Side-chain swaps in a minibinder against a DUF2634 domain-containing protein

The target is a DUF2634 domain-containing protein.

Target sequence: MATDLLYDEVTGDLVINDGHPIEISGVEELAQAVRSLLTTPKGTALNEDELGMDMSFLVGGFDEKMAVEAATEAIMQDKRILAVNDITVAPDYKRGVAVFNIAYSSTVGDVGTPQNTVAEVSLDAVNG

Starting binder sequence: SPGLEKDERIALAIAEVARLLNEWVEKGGDIEEVARRAARILRENGVAEYQIREWVRWIRALQ

A model of the two together, with the target as the first chain:
């Protein structure tokens, strides 16, 4: 079973319980991994195996179709992901971000049961 | 949703990085300065150092 370490949402530091970092597993770990993929730029040279998201949608004006395609490709890099079933984008023009609601199917938890997570991505140029 | 506060901070930091990048696209300038400013913004908002290195690498490759 794949595991990871829990990080504090505010500080970015490991969450420590009784002198030990907290391990997360299953559905929680996958959701964290998905969000990490969407916040890590994919490298460009000799890096077809590098994890992360193509961030080109941020440059030269926000392109929603490019952002959705890039997110889909990034999420599918995790082999526990069977399918990205839906991505919806809900803009927050006051903050300048788009909220991506992502529905995916995986081998984790109840296999094949849709799971959801939320990621926020820049909207710098959604209005032009 | 779990982790939303940190996710929101990171999204806002990336939005600011995107603004720096788009300013650079429009006006030109020193891509190394863009990378340094992006790294500072990301670090101040809790992005992990290994991710910041990938951001810097990616920004440098745009030129």
């Amino acid at each position: 079973m794949a595991t990871d370490l829990l990080y504090d949402e505010v500080t970015g530091d490991l969450v420590i319980n009784d002198g030990h970092p907290i391990e997360i597993s299953g559905v929680e770990e996958l959701a964290q991994a998905v969000r990490s993929l969407l916040t890590t730029p994919k490298g460009t040279a000799l890096n077809e195996d590098e994890l992360g998201m193509d961030m080109s949608f941020l440059v030269g004006g926000f392109d929603e179709k490019m952002a959705v395609e890039a997110a889909t490709e990034a999420i599918m890099q995790d082999k526990r992901i069977l399918a990205v079933n839906d991505i919806t984008v809900a803009p927050d023009y006051k903050r300048g971000v788009a909220v991506f609601n992502i529905a995916y199917s995986s081998t984790v938890g109840d296999v094949g049961t849709p799971q959801n997570t939320v990621a926020e991505v820049s909207l710098d140029a959604v209005n032009g | 949703s779990p982790g939303l506060e940190k996710d929101e901070r990171i999204a806002l930091a990336i939005a600011e990085v995107a603004r720096l990048l788009n300013e650079w696209v429009e006006k030109g300038g020193d891509i190394e300065e863009v990378a340094r400013r992006a790294a500072r913004i990301l670090r101040e908002n809790g992005v992990a150092e290994y991710q910041i290195r990938e951001w810097v690498r990616w920004i440098r490759a745009l030129q």

Every structure and outcome here is a computed prediction, with nothing measured in the lab.

Problem: What does p.Glu54Ala, in the binder's third helix, do to the starting design?

Solution: It is predicted to be helpful. Glu54 rests against target Thr40 but sits close to the negative charge of target Glu50. Alanine only grazes target Thr40 and Pro41, while binder Gln51 gains packing against that threonine. Relief of charge repulsion is the likely benefit, and this becomes the best design so far.

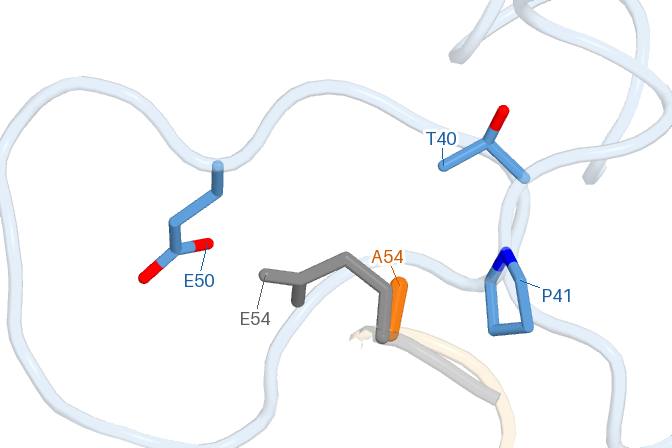
The p.Glu54Ala swap, with the old side chain gray, the new one orange, and target Thr40, Pro41 and Glu50 blue. Only one of the repeated predictions is pictured each time, with dashes for its possible hydrogen bonds; the discussion ignores those that don't recur across predictions.

Problem: How does p.Ala18Ser, in the first helix, compare with the best design so far?

Solution: The swap is predicted to be very harmful. Ala18 lies against target Leu58, and with serine no reliable binding arrangement emerges. A hydroxyl may be costly to bury beside a hydrophobic side chain. Ala18 stays.

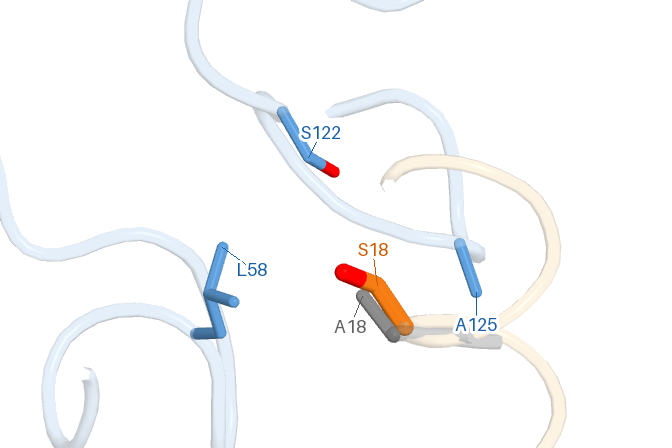
The p.Ala18Ser variant overlaid on the earlier pose, with target Leu58, Ser122 and Ala125.

Problem: What happens with p.Asn22Gln + p.Tyr50Gln, in the first and third helices?

Solution: Together they are predicted to be strongly harmful. Asn22 hydrogen-bonds to the backbone of target Leu58 and Gly60, and binder Tyr50 to target Ser36. The variant cannot be placed with confidence. Glutamine may have an unsuitable reach for these bonds, but this round cannot separate the swaps, and both are dropped.

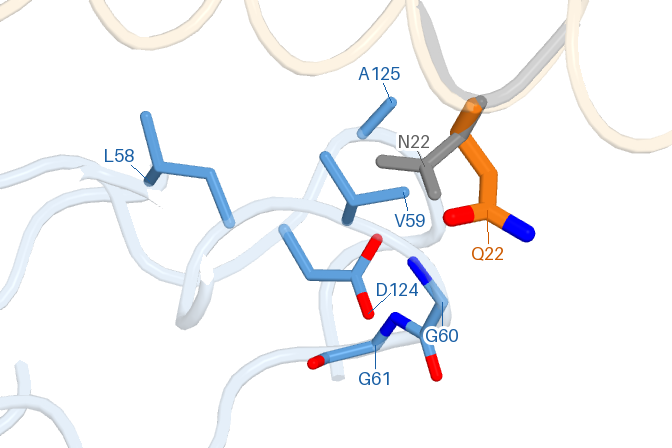
The p.Asn22Gln swap overlaid on the earlier pose, with target Leu58, Val59, Gly60 and Asp124.

Problem: What about p.Asn22Arg on its own?

Solution: Arginine is predicted to be very harmful. The hydrogen bonds to the backbone of target Leu58 and Gly60 disappear, leaving faint contact with target Asp124 and Val126. The long side chain probably overshoots a loop that asparagine's short amide fits, so Asn22 remains.

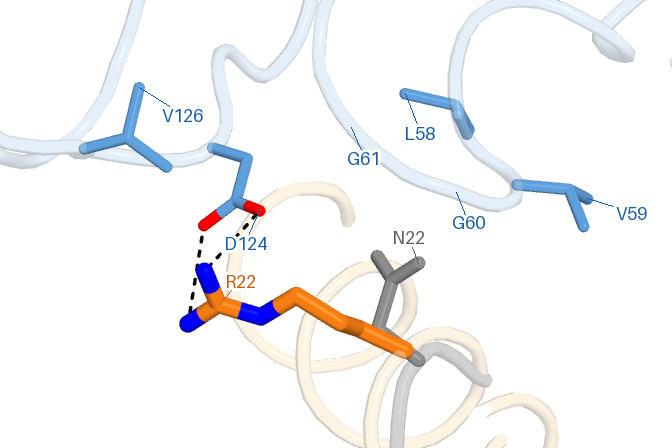
The p.Asn22Arg swap, with target Leu58, Gly60, Asp124 and Val126.

Problem: How does the binder respond to p.Glu5Ser + p.Ala15Ser, in its opening loop and first helix?

Solution: This pair is predicted to be helpful. Ser15 keeps alanine's contact with target Ser122 and adds a hydrogen bond to the backbone of target Gly96. Glu5 has no steady partner, whereas Ser5 meets target Glu9, and binder Lys6 gains a backbone-to-backbone hydrogen bond with that glutamate. These gains seem to outweigh the like charges now near each other: binder Asp7 with target Glu9, and binder Glu8 with target Glu120. Neither swap can take sole credit, and both carry forward.

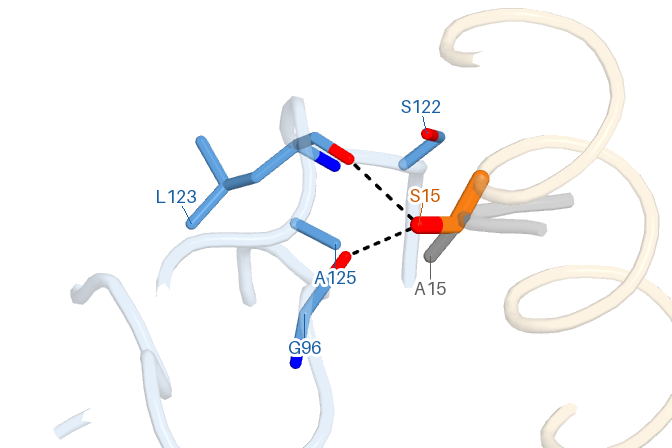
The p.Ala15Ser swap, with target Gly96, Ser122, Leu123 and Ala125.

Problem: What comes of exchanging aromatics in the third helix with p.Trp58Phe?

Solution: The exchange is predicted to be severely harmful. Like tryptophan, phenylalanine sits against target Pro41, Met55 and Val59, and it also reaches target Ser56. Binder Arg57 gains a hydrogen bond to the backbone of target Gly43, while binder Lys6 loses its packing against target Glu9. These contacts do not explain so large a drop. Trp58 stays.

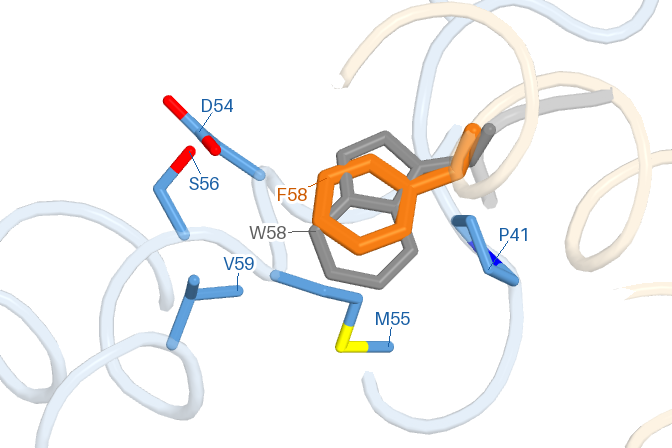
The p.Trp58Phe swap, with target Pro41, Met55, Ser56 and Val59.

Problem: What does p.Ala11Pro + p.Ala18Arg do in the first helix?

Solution: It is predicted to be very harmful. Ala11 nestles against target Val97 and Glu120, and binder Ala18 against target Leu58. The variant binds in a different modelled pose, with Pro11 brushing target Ala2 and Thr3 and Arg18 forming a salt bridge to target Glu23. Proline may distort the helix, and arginine may crowd the original site. Neither is kept.

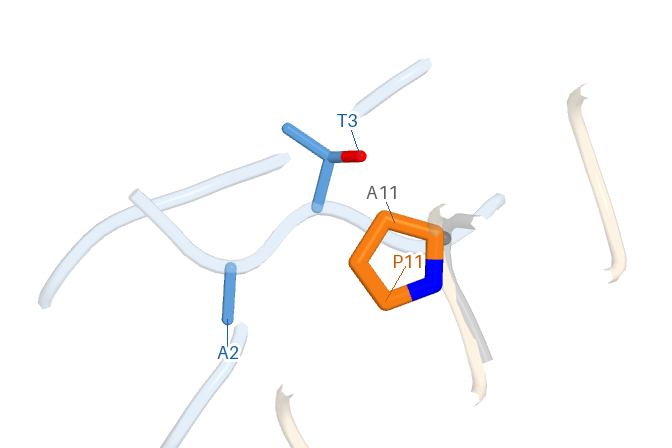
The p.Ala11Pro swap, with the old binder overlaid on the new pose beside target Ala2 and Thr3.

Problem: Does changing the branching of a first-helix side chain, p.Leu21Ile, matter?

Solution: Yes, it is predicted to be helpful. Leu21 makes no consistent contact, while isoleucine just reaches target Val59. It may extend the hydrophobic edge of the interface, though so light a touch is at most a partial explanation. Ile21 joins Ser5, Ser15 and Ala54 in the best design so far.

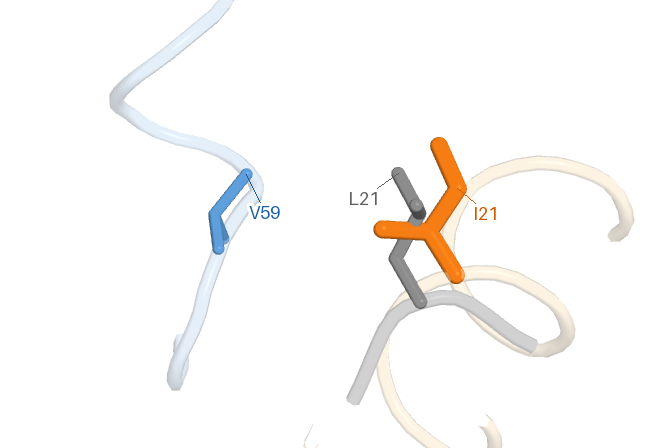
The p.Leu21Ile swap, with target Val59.

Problem: How does p.Trp55Leu fare in the third helix?

Solution: Leucine here is predicted to be highly harmful. Trp55 hydrogen-bonds to the backbone of target Thr39 and presses against target Pro41, Met55 and Leu58. Leucine has neither the ring NH nor the broad surface, which may be why no convincing complex forms. Trp55 is retained.

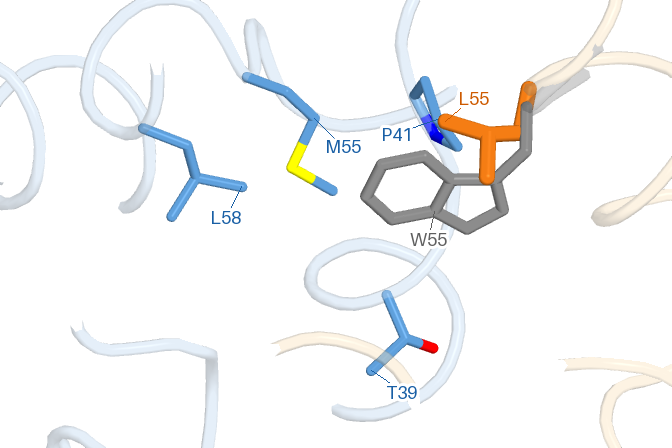
The p.Trp55Leu variant overlaid on the earlier pose, with target Thr39, Pro41, Met55 and Leu58.

Problem: What is the effect of p.Leu12Met in the first helix?

Solution: It is predicted to be harmful, though less so than the previous swap. Leu12 packs against target Arg95 and Val97, which methionine only skims. Branched leucine probably fills this spot better than a flexible chain, and it stays.

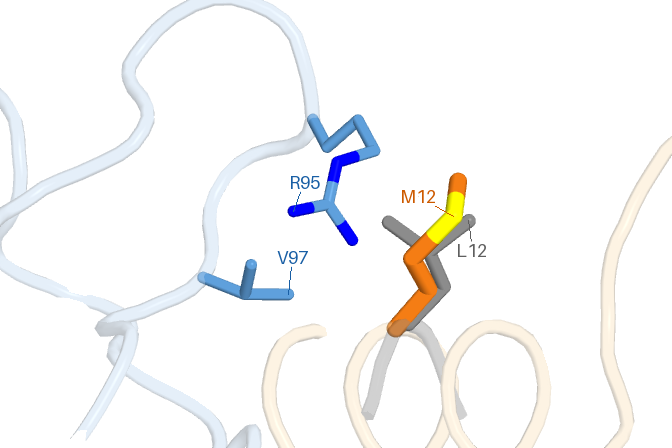
The p.Leu12Met swap, with target Arg95 and Val97.

Problem: What follows from a larger hydrophobic side chain in the first helix, p.Ala18Leu?

Solution: The swap is predicted to be very harmful. Alanine's contact with target Leu58 gives way to an uncertain placement of the whole binder. Since serine also fares badly, the position seems to need something both small and nonpolar. Ala18 remains.

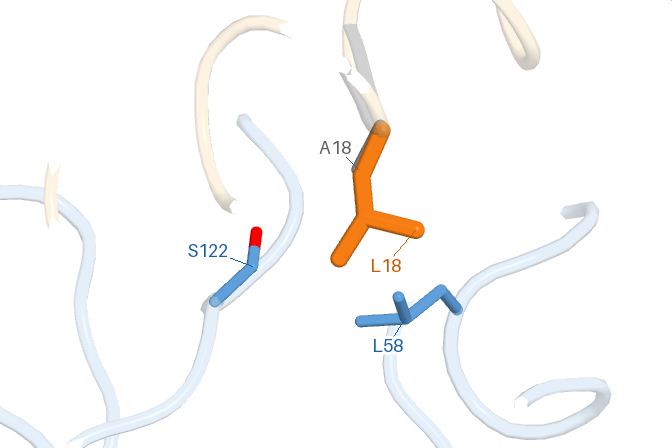
The p.Ala18Leu variant overlaid on the earlier pose, with target Leu58 and Ser122.

Problem: How does p.Ile14Asn + p.Trp58Ser, spanning the first and third helices, turn out?

Solution: The combination is predicted to be severely harmful. Ile14 leans on target Thr39, and binder Trp58 covers target Pro41, Met55 and Val59. The polar replacements yield no dependable pose, plausibly through lost hydrophobic packing. Their separate shares are unknown, and both are discarded.

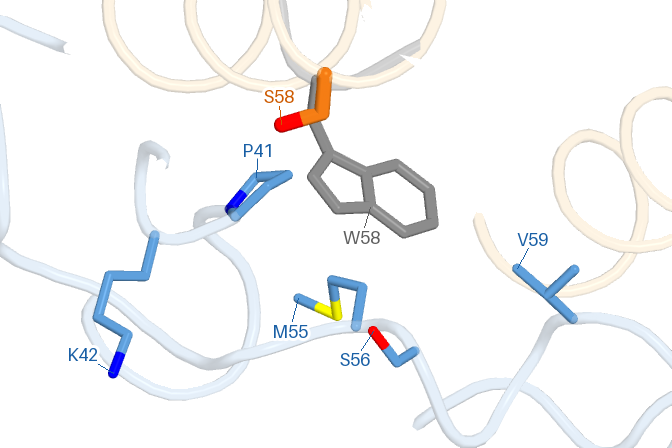
The p.Trp58Ser swap overlaid on the earlier pose, with target Pro41, Met55 and Val59.

Problem: What happens when binder position 54 changes again, with p.Ala54Trp?

Solution: Tryptophan is predicted to be strongly harmful. Alanine lightly touches target Thr40 and Pro41, and the variant has no clear placement. Even glutamate allows a defined complex, so the rigid, bulky ring probably lacks room. Ala54 is kept.

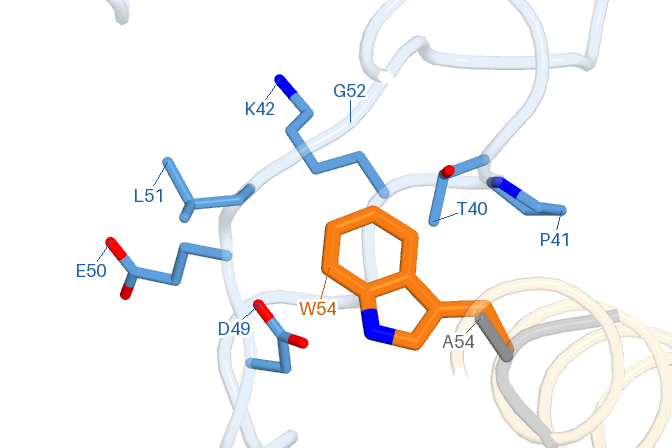
The p.Ala54Trp variant overlaid on the earlier pose, with target Thr40, Pro41, Lys42 and Glu50.

Problem: Where does p.Ala11Arg + p.Ile14Ser, on neighboring turns of the first helix, lead?

Solution: This round's pair is predicted to be very harmful. Ala11 fits against target Val97 and Glu120, and binder Ile14 against target Thr39, but the variant finds no trustworthy pose. Crowding by arginine, lost packing with serine, or both could be responsible. Neither carries forward.

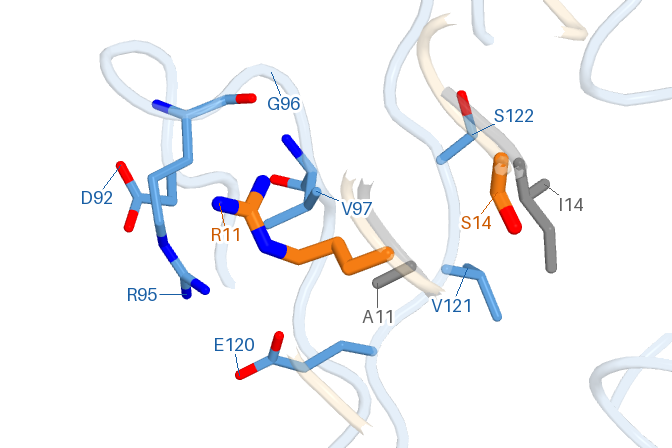
The p.Ala11Arg + p.Ile14Ser variant overlaid on the earlier pose, with target Arg95, Val97, Glu120 and Ser122.

Problem: How does a polar ring in the first helix, p.Asn22His, perform?

Solution: It is predicted to be highly harmful. In the best design so far, Asn22 hydrogen-bonds to target Asp124 and the backbone of target Leu58 and Gly60, and rests against target Val59. With histidine the complex is unresolved. The ring can form hydrogen bonds, but presumably not in the same geometry. Asn22 stays.

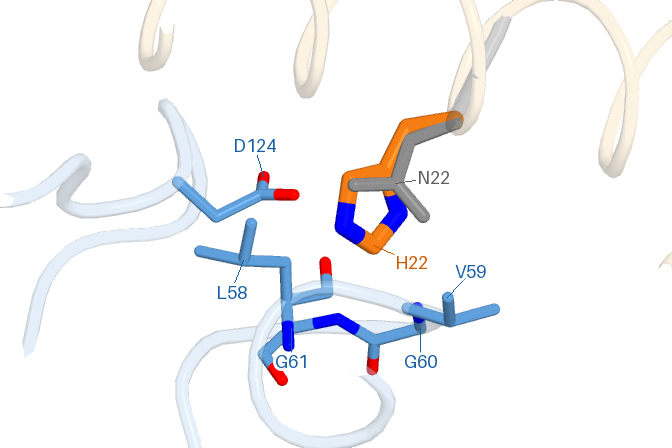
The p.Asn22His variant overlaid on the earlier pose, with target Leu58, Val59, Gly60 and Asp124.

Problem: What about p.Val25Leu + p.Trp55Val, in the first and third helices?

Solution: Jointly they are predicted to be very harmful. Val25 only grazes target Val59, whereas binder Trp55 engages target Thr39, Pro41, Met55 and Leu58. No reliable pose remains. Losing tryptophan could be enough, judging from p.Trp55Leu, but neither of these swaps is tested alone. Both are dropped.

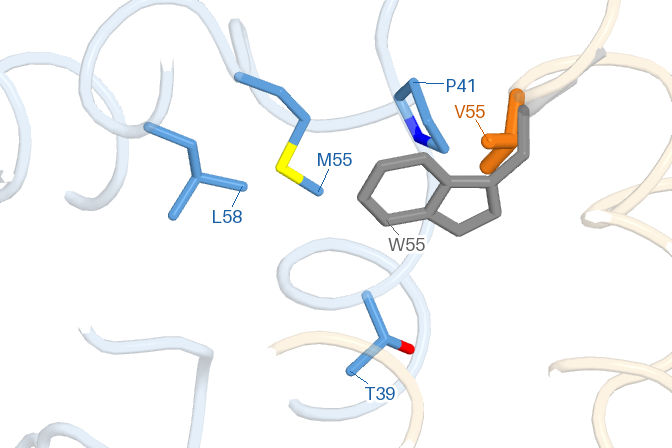
The p.Trp55Val swap overlaid on the earlier pose, with target Thr39, Pro41, Met55 and Leu58.

Problem: What results from p.Leu12Glu + p.Gln51Leu, on the same two helices?

Solution: The pair is predicted to be strongly harmful, and leaves the binder's position uncertain. Glutamate puts a charge where leucine meets target Arg95 and Val97. Leucine at binder position 51 cannot make glutamine's hydrogen bonds to target Thr39 and Thr40. Either change could account for the result, and neither is kept.

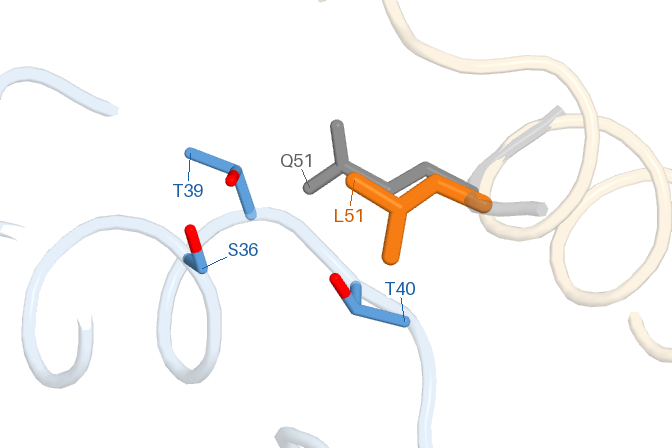
The p.Gln51Leu swap overlaid on the earlier pose, with target Ser36, Thr39 and Thr40.

Problem: How does a flexible side chain in the third helix, p.Trp55Met, compare?

Solution: Methionine is predicted to be severely harmful, with no well-defined complex. Like leucine and valine, it is hydrophobic but cannot donate a side-chain hydrogen bond to the backbone of target Thr39. The site appears to need tryptophan's NH, its wide ring, or both, so Trp55 remains.

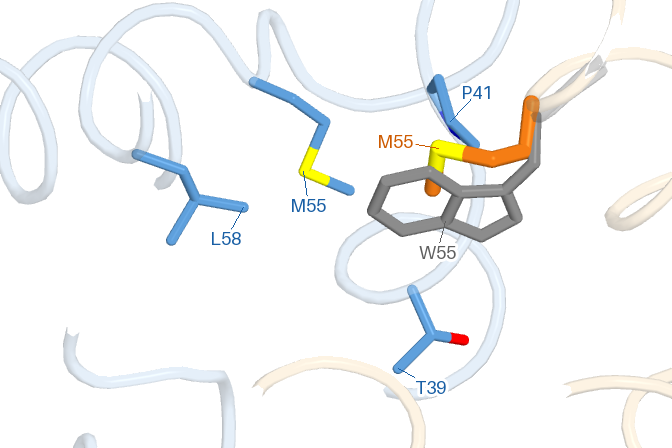
The p.Trp55Met variant overlaid on the earlier pose, with target Thr39, Pro41, Met55 and Leu58.

Problem: What does p.Leu62Phe do near the tip of the third helix?

Solution: It is predicted to be very harmful. Leu62 makes only glancing contact with target Val59, yet with phenylalanine the binder cannot be placed reliably. That sparse contact does not explain the size of the effect. Leu62 stays.

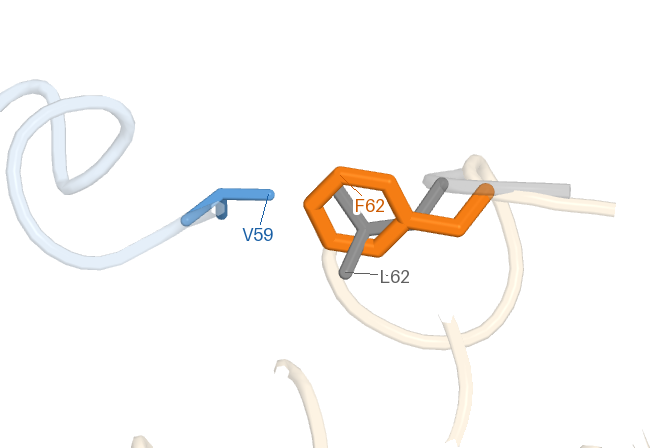
The p.Leu62Phe variant overlaid on the earlier pose, with target Val59.

The best design overall carries p.Glu5Ser + p.Ala15Ser + p.Leu21Ile + p.Glu54Ala. It is predicted to be far better than the start, and its modelled interface is confident.

Final binder sequence: SPGLSKDERIALAISEVARLINEWVEKGGDIEEVARRAARILRENGVAEYQIRAWVRWIRALQ

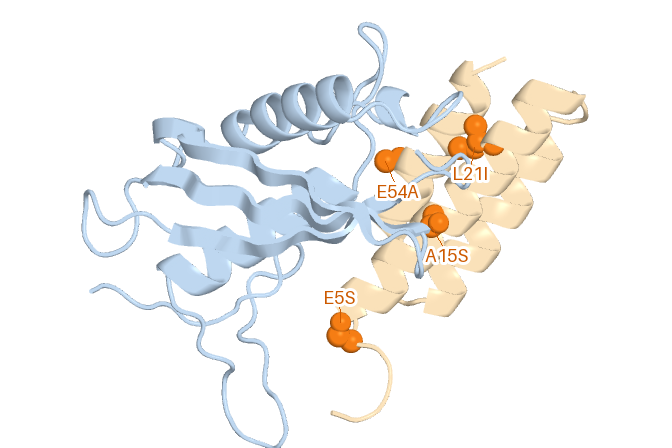
The whole final complex, with the target pale blue, the binder pale orange, and side chains that differ from the start as orange spheres.

The predictions favor a binder that meets this target with two helices. On the binder's third helix, they favor tryptophan at both 55 and 58, covering the hydrophobic patch around target Pro41 and Met55. Binder Trp55 also hydrogen-bonds to the backbone of target Thr39, and binder Gln51 to target Thr39 and Thr40. Binder position 54 does best small and uncharged.

On the first helix, they favor alanine at 18 against target Leu58, leucine at 12 against target Arg95 and Val97, and asparagine at 22 to bond with the target's loop backbone. Ile21 is preferred beside target Val59. The best design also keeps small Ala11, hydrophobic Ile14 and the serines at 5 and 15, though these, like Gln51, are tested only in pairs. Binder Asp7 and Glu8 form salt bridges with target Arg35 and Arg95, and binder Ile10 lies against target Thr39, but none of these three is varied.

The predictions disfavor a negative charge near target Glu50, extra bulk at binder positions 18, 54 or 62, a hydroxyl at 18, larger substitutes for Asn22, and smaller substitutes for either interface tryptophan.